# Designing an antibody Fv against HPr

The target is the bacterial phosphocarrier protein HPr.

Target sequence: MEKLTVTVKTKSGLHARPASMLVGTSKNFSSNITLQKHNKSANGKSIMSVLGIAAKNGDSIEIVAEGTDEAAAIQALKELFEEKLILE

Starting Fv, numbered sequentially along each chain: VH: QLQLQESGPGLVKPSETLTLTCTVSGGSISSDDYAWVWIRQPPGKGLEWIGHIYEGGKTNYNPSLKSRVTVSVDTSKNQFSLKLNSVAATDTALYYCARDDIYGLKAGIDIWGQGTLVTVSS VL: QSALTQPASVSGSPGQSITISCTGTSSDIGYGDFVSWYQQHPGKAPELMIYKVSERPSGVSDRFSGSKSGNTASLTISGLQAEDEADYYCSSLSDGLQLVFGGGTKLTVL

Co-folded model of the target and the binder:
Amino acid sequence: MEKLTVTVKTKSGLHARPASMLVGTSKNFSSNITLQKHNKSANGKSIMSVLGIAAKNGDSIEIVAEGTDEAAAIQALKELFEEKLILE
Amino acid sequence: QLQLQESGPGLVKPSETLTLTCTVSGGSISSDDYAWVWIRQPPGKGLEWIGHIYEGGKTNYNPSLKSRVTVSVDTSKNQFSLKLNSVAATDTALYYCARDDIYGLKAGIDIWGQGTLVTVSS
Amino acid sequence: QSALTQPASVSGSPGQSITISCTGTSSDIGYGDFVSWYQQHPGKAPELMIYKVSERPSGVSDRFSGSKSGNTASLTISGLQAEDEADYYCSSLSDGLQLVFGGGTKLTVL
Repeated sequence: MEKLTVTVKTKSGLHARPASMLVGTSKNFSSNITLQKHNKSANGKSIMSVLGIAAKNGDSIEIVAEGTDEAAAIQALKELFEEKLILE
Repeated sequence: QLQLQESGPGLVKPSETLTLTCTVSGGSISSDDYAWVWIRQPPGKGLEWIGHIYEGGKTNYNPSLKSRVTVSVDTSKNQFSLKLNSVAATDTALYYCARDDIYGLKAGIDIWGQGTLVTVSS
Repeated sequence: QSALTQPASVSGSPGQSITISCTGTSSDIGYGDFVSWYQQHPGKAPELMIYKVSERPSGVSDRFSGSKSGNTASLTISGLQAEDEADYYCSSLSDGLQLVFGGGTKLTVL
């Protein structure tokens, strides 16, 4: 099990395009990927589930990866939030 | 192959509760890859989304119907249901159950039932 | 509340290409990647033709294509055939997880 805490930096939150980038990243890995915000959870490979978390700019999200490639998944998601999404 | 079949009354009186059931065959309702959807179409008019259920109990509803609508799942029967309270003539429509493929980036309703006509009349 | 606007009708002759528009807001169409298109023949259930703006499900002819520009999504049908005569609906998945349909477009093949 690998975990990562990220802050949503996108101006409009984790809406359609950032959510699509998250799902696209997550589906490259065989690990189960779960997002958690307060008492809400989301399947990181499901676009409806990720949008349902309703994350806003400034929210903290915990990402949990469990599987054989969990370390690679967490690294890719770290890069997504720290490097790719800040350009949106 | 997965199929959906609506069942329920064809005629409901005003102010009563409409209950429809969708039976899923050829696949499991328990998958987290799908949302299970209710959509209606008044005679001669367009499609209107009612609501859906996914991930074992999460629901969203059309705001115009939200106060009157409940969507539920019964995994032991492989069914999901629509309950619409306090019906009026404007609730007369063809009601569809459907499957939305929400895995990955698909987000598309890929399987529809045949539809069942519900008439609200005295 | 967002509404998706489609023309009430379009027409074309066999072999021509036609385009059906679907206009919403930036939160529906402009930013969103979750525009779908459905074909509905009279007396039949709708059928998914396009999802994610431009993707075709398996079994859907490559004569059907989708795109968007700004707040407008478009369905294009090339090599128009008589069986393409139907009602066409766009839909989008909003950030509040509301599925919104357009009003529908009747395509007539002359």

Nothing here is measured; every structure and outcome is a computed prediction.

## VH residues around target I47 and M48

VH D100, in CDR-H3, only grazes target M48. Would D100G make the starting design better?

Prediction: probably not; it looks far worse. The variant has no reliable pose, and so faint a contact does not explain the loss. The aspartate may help shape the loop. The starting design remains the parent, the best design so far, on which each variant is built.

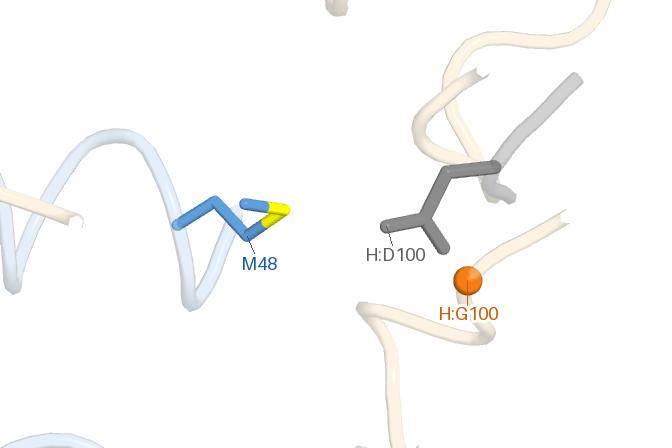
VH D100G and target M48, with the old side chain in gray, the new in orange and the target in blue. Each close-up shows one of several predicted models, with close polar atoms joined by dashes; the description keeps to bonds found in a majority of the models.

VH G104 makes backbone-to-backbone hydrogen bonds with target K45 and I47. Is G104N deleterious to binding?

Prediction: yes, deleterious, so the glycine stays. The variant cannot be placed on HPr with confidence. Glycine allows close approaches and unusual backbone angles, and this stretch of CDR-H3 may need either.

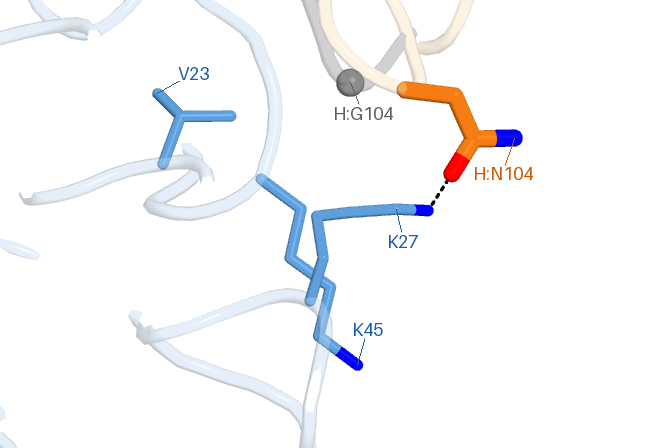
VH G104N with target V23, K27 and K45.

VH H52, in CDR-H2, rests against target M48. Can you tell whether H52M makes this a weaker binder?

Prediction: yes, a weaker binder, and the substitution is dropped. No dependable pose emerges to show why. Perhaps a flexible chain is a poor replacement for the flat, polar ring in this parent.

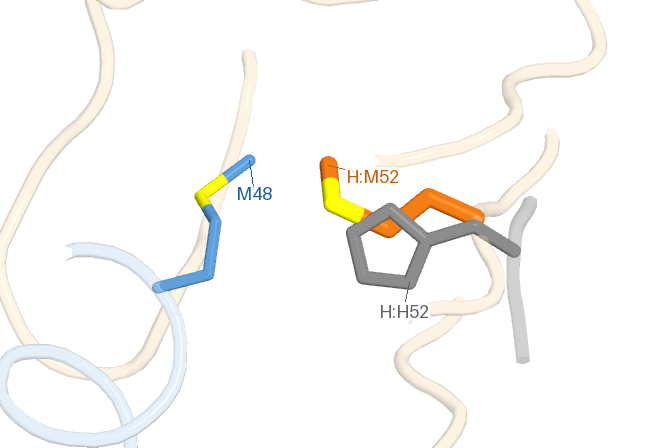
VH H52M with target M48.

## CDR-L1 near target A16 and S20

VL Y31 lightly brushes target A16 and R17. Would the Y31G variant bind less well than the parent?

Prediction: yes, far less well, and the tyrosine is retained. The new pose is uncertain, and the old contacts are too light to account for the result. Trading a large ring for glycine may leave CDR-L1 too loose.

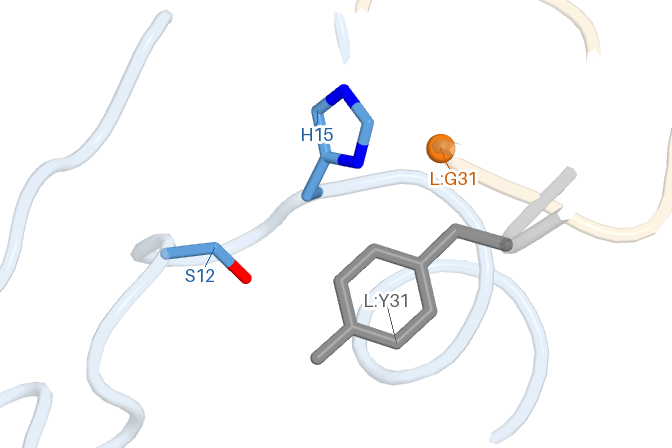
VL Y31G with target S12 and H15.

VL D33 just reaches target S20. Would the D33Q variant outcompete the parent for HPr?

Prediction: no, plausibly it would lose, so the parent stands. Its placement is too doubtful to reveal a cause. Glutamine is longer and uncharged, and either difference could matter.

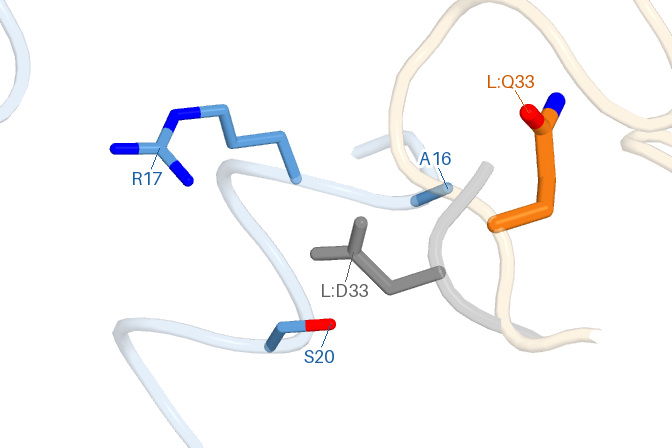
VL D33Q, laid onto the parent's pose, with target A16, R17 and S20.

## CDR-H1 and CDR-H3 near target N43 and K45

VH D32, in CDR-H1, has no consistent contact with the target. Would D32S make the binder better?

Prediction: probably, yes, and this variant becomes the parent. The serine grazes target N43, while VL L93 gains packing against target M48. So light a touch hardly explains the improvement; removing a charge at the rim may let the Fv settle differently.

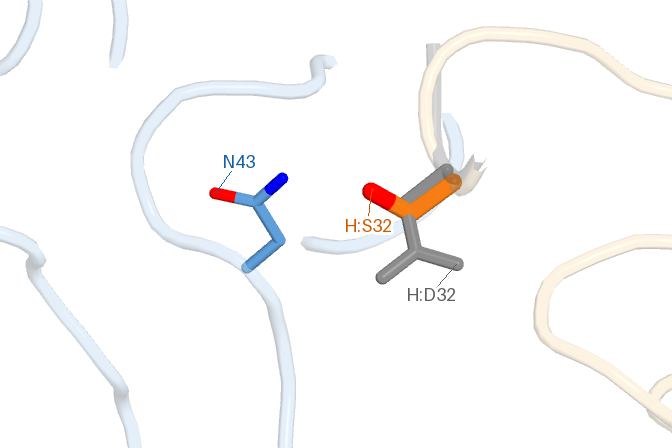
VH D32S with target N43.

VH Y103, in CDR-H3, lies against target K45. Is Y103E deleterious to binding?

Prediction: no, it is advantageous, and it joins VH D32S in the parent. The glutamate hydrogen-bonds to target S46 and the backbone of I47, and presses against S46 and M48. Its own backbone bonds to target K27. Because target I47 begins a helix, where exposed backbone NH groups welcome negative charge, the carboxylate plausibly caps that helix.

Elsewhere, VH D33 gains a salt bridge with target K27, VH I102 meets target I47, and VL Y31 meets target S12. Hydrogen bonds are lost from VH E55 to target S49, from VH K58 to the target S41 backbone, and from the VH I102 backbone to target S46.

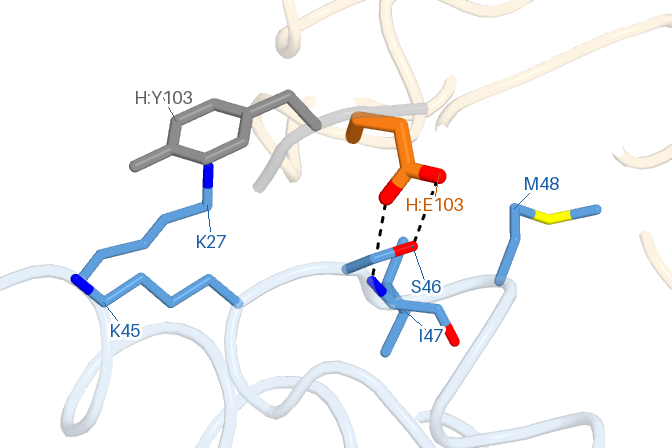
VH Y103E with target K27, K45, S46, I47 and M48.

## The hydrophobic patch of target V23, I47, M48 and L51

VH I102 now covers target I47 and M48. Might you tell me whether I102S weakens the binder?

Prediction: yes, it is weaker, and the isoleucine stays. Serine only skims those residues, and VH L105 loses its contact with target I47. VH A35 regains target M48 and VH E55 bonds again to target S49, but these apparently cannot replace the lost nonpolar cover.

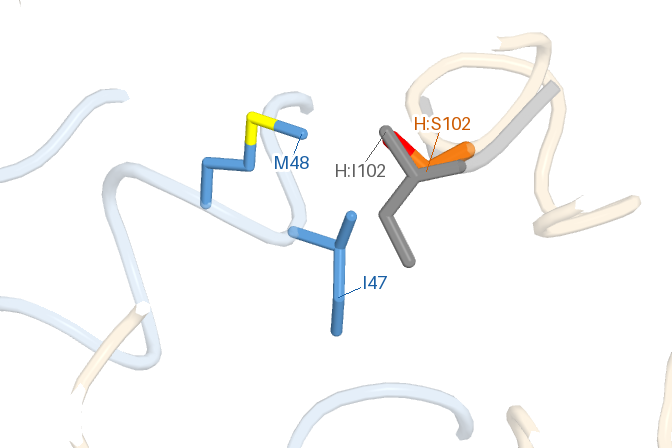
VH I102S with target I47 and M48.

VH L105 sits against target V23 and I47. Would the L105Y variant bind less well than the parent?

Prediction: yes, less well, so it is set aside. Tyrosine contacts target S20 and V23 but leaves I47, and the salt bridge from VH D33 to target K27 disappears. The ring is probably too bulky to fit where leucine does.

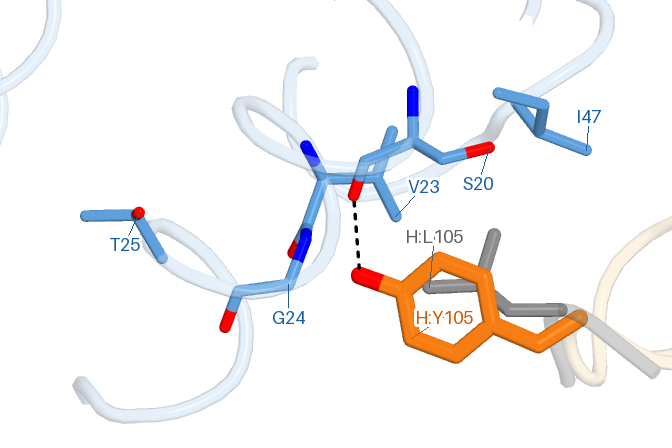
VH L105Y with target S20, V23, G24, T25 and I47.

VL L97, in CDR-L3, leans on target M48 and L51. Would the L97I variant outcompete the parent?

Prediction: no, plausibly it would lose, and leucine is kept. Isoleucine touches target L51 and G52 but gives up M48. VH A35, E55 and K58 recover their starting contacts, while VH D33 and E103 lose their bonds to target K27 and VH I102 leaves target I47. Moving the side chain's branch nearer the backbone seems enough to shift the whole Fv.

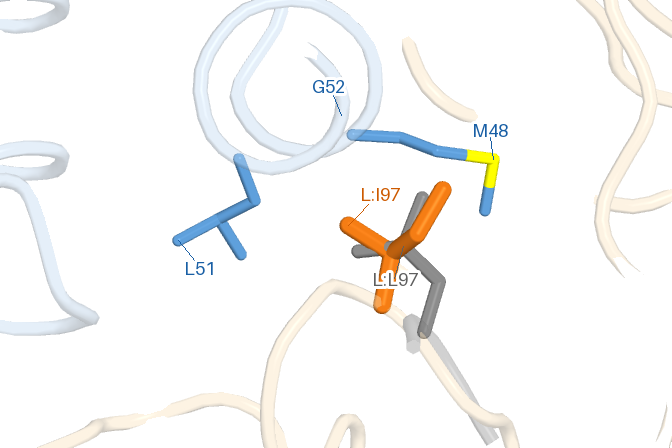
VL L97I with target M48, L51 and G52.

VH H52 still rests against target M48, in a parent that now carries VH D32S and Y103E. Would H52M make this binder better?

Prediction: probably not; it looks unchanged, and the histidine stays. Methionine makes only glancing contact with target M48. The same substitution is predicted to harm the starting design, so its cost depends on context. Perhaps the contacts around VH E103 make the histidine less important.

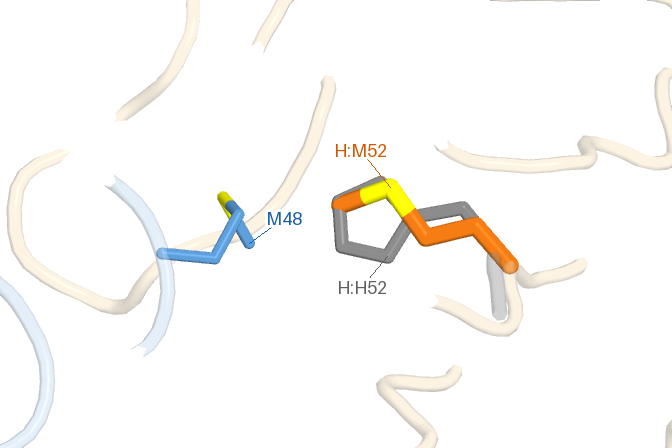
VH H52M in the current parent, with target M48.

## The polar edge around target N43 and S46

VH E55, in CDR-H2, hydrogen-bonds to target N43. Is E55D deleterious to binding?

Prediction: no, it is advantageous, and it is carried forward. Aspartate keeps the bond to target N43, adds one to S49, and nestles against N43 and S46. VH K58 also gains a hydrogen bond to target S49. With the charge unchanged, the likely benefit is a shorter, less flexible side chain that fits this polar cluster.

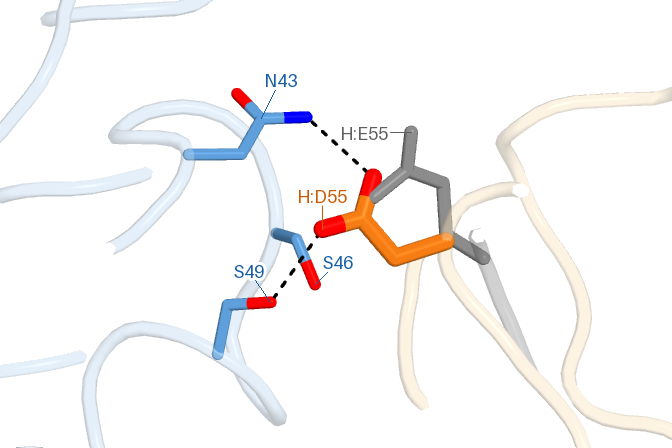
VH E55D with target N43, S46 and S49.

VH E103 bonds to target K27, S46 and the I47 backbone, and lies against S46 and M48. Would you say that E103I makes a weaker binder?

Prediction: yes, a far weaker one, so glutamate remains. No trustworthy pose is found. Isoleucine might seem suited to the nearby hydrophobic residues, but its side chain cannot accept hydrogen bonds, which is probably what this site demands.

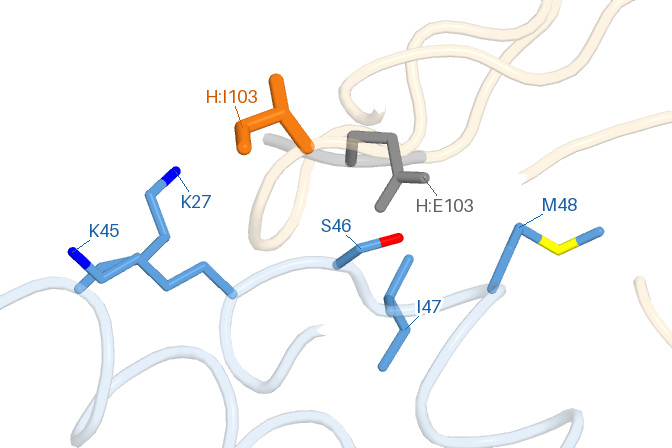
VH E103I with target K27, K45, S46, I47 and M48.

## CDR-L1 opposite target A16

VL G32 makes only slight contact with target A16. Would the G32I variant bind less well than the parent?

Prediction: no, it would bind better, and it becomes the parent. Isoleucine packs against target A16, although VL F34 gives up that residue and VH I102 loses target I47. A nonpolar side chain plausibly fills space that glycine leaves empty, and it may also stiffen the loop.

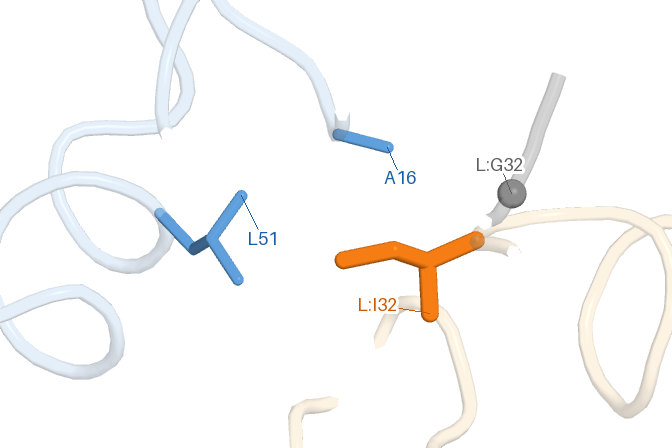
VL G32I with target A16 and L51.

## CDR-H3 between target K27 and I47

In this parent, VH E103 keeps its earlier contacts and also bonds to the backbone of target M48. Would the E103G variant outcompete the parent?

Prediction: no, plausibly it would lose by a wide margin, and it is discarded. Glycine merely brushes target K27. VH D55 loses its bond to target N43 and its packing against N43 and S46. New hydrogen bonds from VH D55 to target S46 and from VH K58 to the target S41 backbone do not compensate. The glutamate seems to help position CDR-H2 as well as making its own contacts.

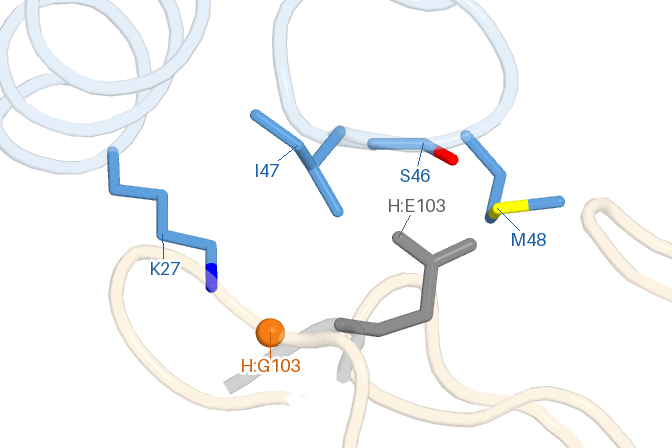
VH E103G with target K27, S46, I47 and M48.

Besides its hydrogen bonds, VH E103 offers packing surface to target S46 and M48. Would the much larger side chain of E103W make the binder better?

Prediction: probably not; it looks far worse, and the parent stands. Tryptophan lies against target K27 and K45 instead. VH D33 loses its salt bridge and VH D55 loses target N43, though VH K58 bonds to the target S41 backbone and VL Y31 meets target A16. Bulk is apparently no replacement for a carboxylate at the start of the helix.

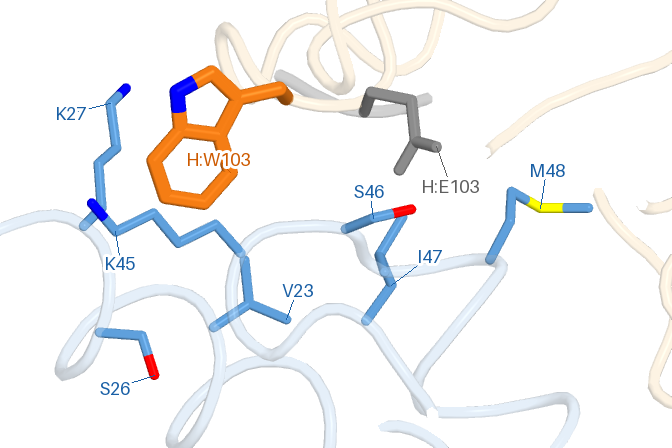
VH E103W with target K27, K45, S46, I47 and M48 among the residues drawn.

The VH E103 side chain hydrogen-bonds to target S46 and the backbone of I47 and M48, and threonine can form hydrogen bonds too. Is E103T deleterious to binding?

Prediction: yes, strongly deleterious, so it is not kept. Threonine only grazes target K27 and K45. VH K58 again finds the target S41 backbone, but VH D55 loses its hold on target N43 and S46. Taken with tyrosine, isoleucine, glycine and tryptophan, this suggests that the site needs glutamate's combination of reach and negative charge.

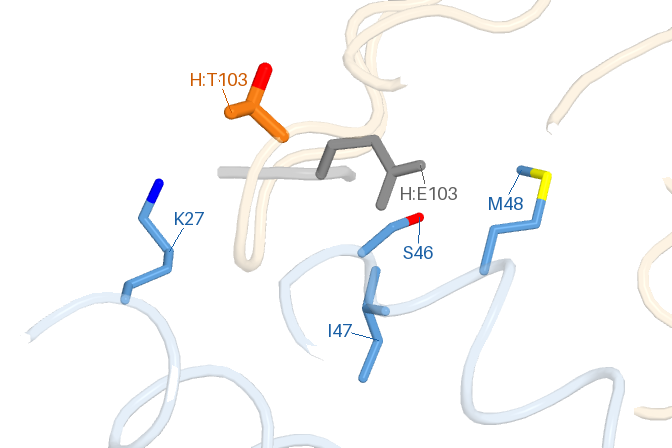
VH E103T with target K27, S46, I47 and M48.

VH L105 still spans target V23 and I47. Can you tell me whether L105I, which swaps one isomer for another, makes a weaker binder?

Prediction: yes, a far weaker binder, and leucine stays. Isoleucine keeps no stable contact with the target. Since tyrosine also fares worse, the position seems to depend on leucine's shape as well as its nonpolar character.

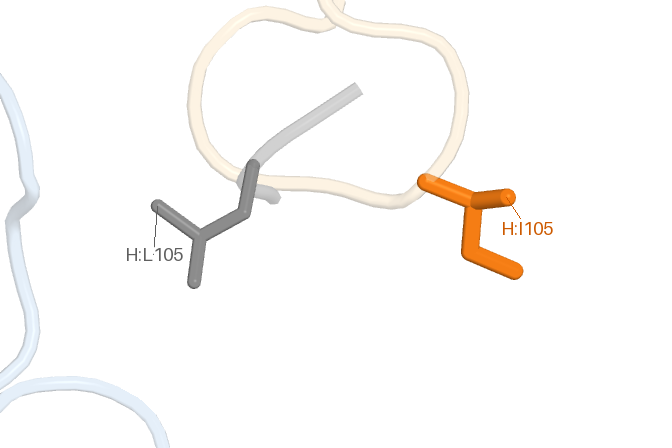
VH L105I, with the parent laid onto the variant's pose.

## The whole interface

The best design carries VH D32S, E55D and Y103E together with VL G32I. It is predicted to be far better than the starting design, and its interface is modelled with moderate confidence.

Final design: VH: QLQLQESGPGLVKPSETLTLTCTVSGGSISSSDYAWVWIRQPPGKGLEWIGHIYDGGKTNYNPSLKSRVTVSVDTSKNQFSLKLNSVAATDTALYYCARDDIEGLKAGIDIWGQGTLVTVSS VL: QSALTQPASVSGSPGQSITISCTGTSSDIGYIDFVSWYQQHPGKAPELMIYKVSERPSGVSDRFSGSKSGNTASLTISGLQAEDEADYYCSSLSDGLQLVFGGGTKLTVL

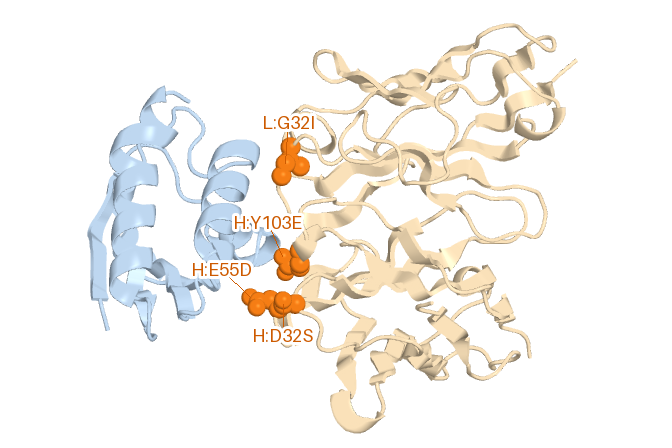
The final complex, with HPr in pale blue, the Fv in pale orange and side chains that differ from the start as orange spheres.

What does HPr want from a binder? The predictions favor a glutamate at VH 103, reaching target S46 and the backbone of I47 and M48. Beside it, they favor a short aspartate at VH 55 for target N43 and S49. VH K58 also bonds to target S49, and VH D33 pairs with target K27, though neither VH position is varied here.

Around that polar anchor, the predictions favor closely fitted nonpolar side chains: isoleucine at VH 102 on target M48, leucine at VH 105 on target V23 and I47, leucine at VL 97 on target M48 and L51, and isoleucine at VL 32 on target A16. VH Y54 and VL Y31, F34 and L93 complete the modelled cover. At the rim, serine is preferred to aspartate at VH 32.

The predictions argue against replacing VH E103, shrinking VH I102 to serine, enlarging VH L105 to tyrosine, or treating leucine and isoleucine as interchangeable. In the starting design they also favor keeping VH G104, along with VH D100, VL Y31 and VL D33, which appear to matter more than their light contacts suggest.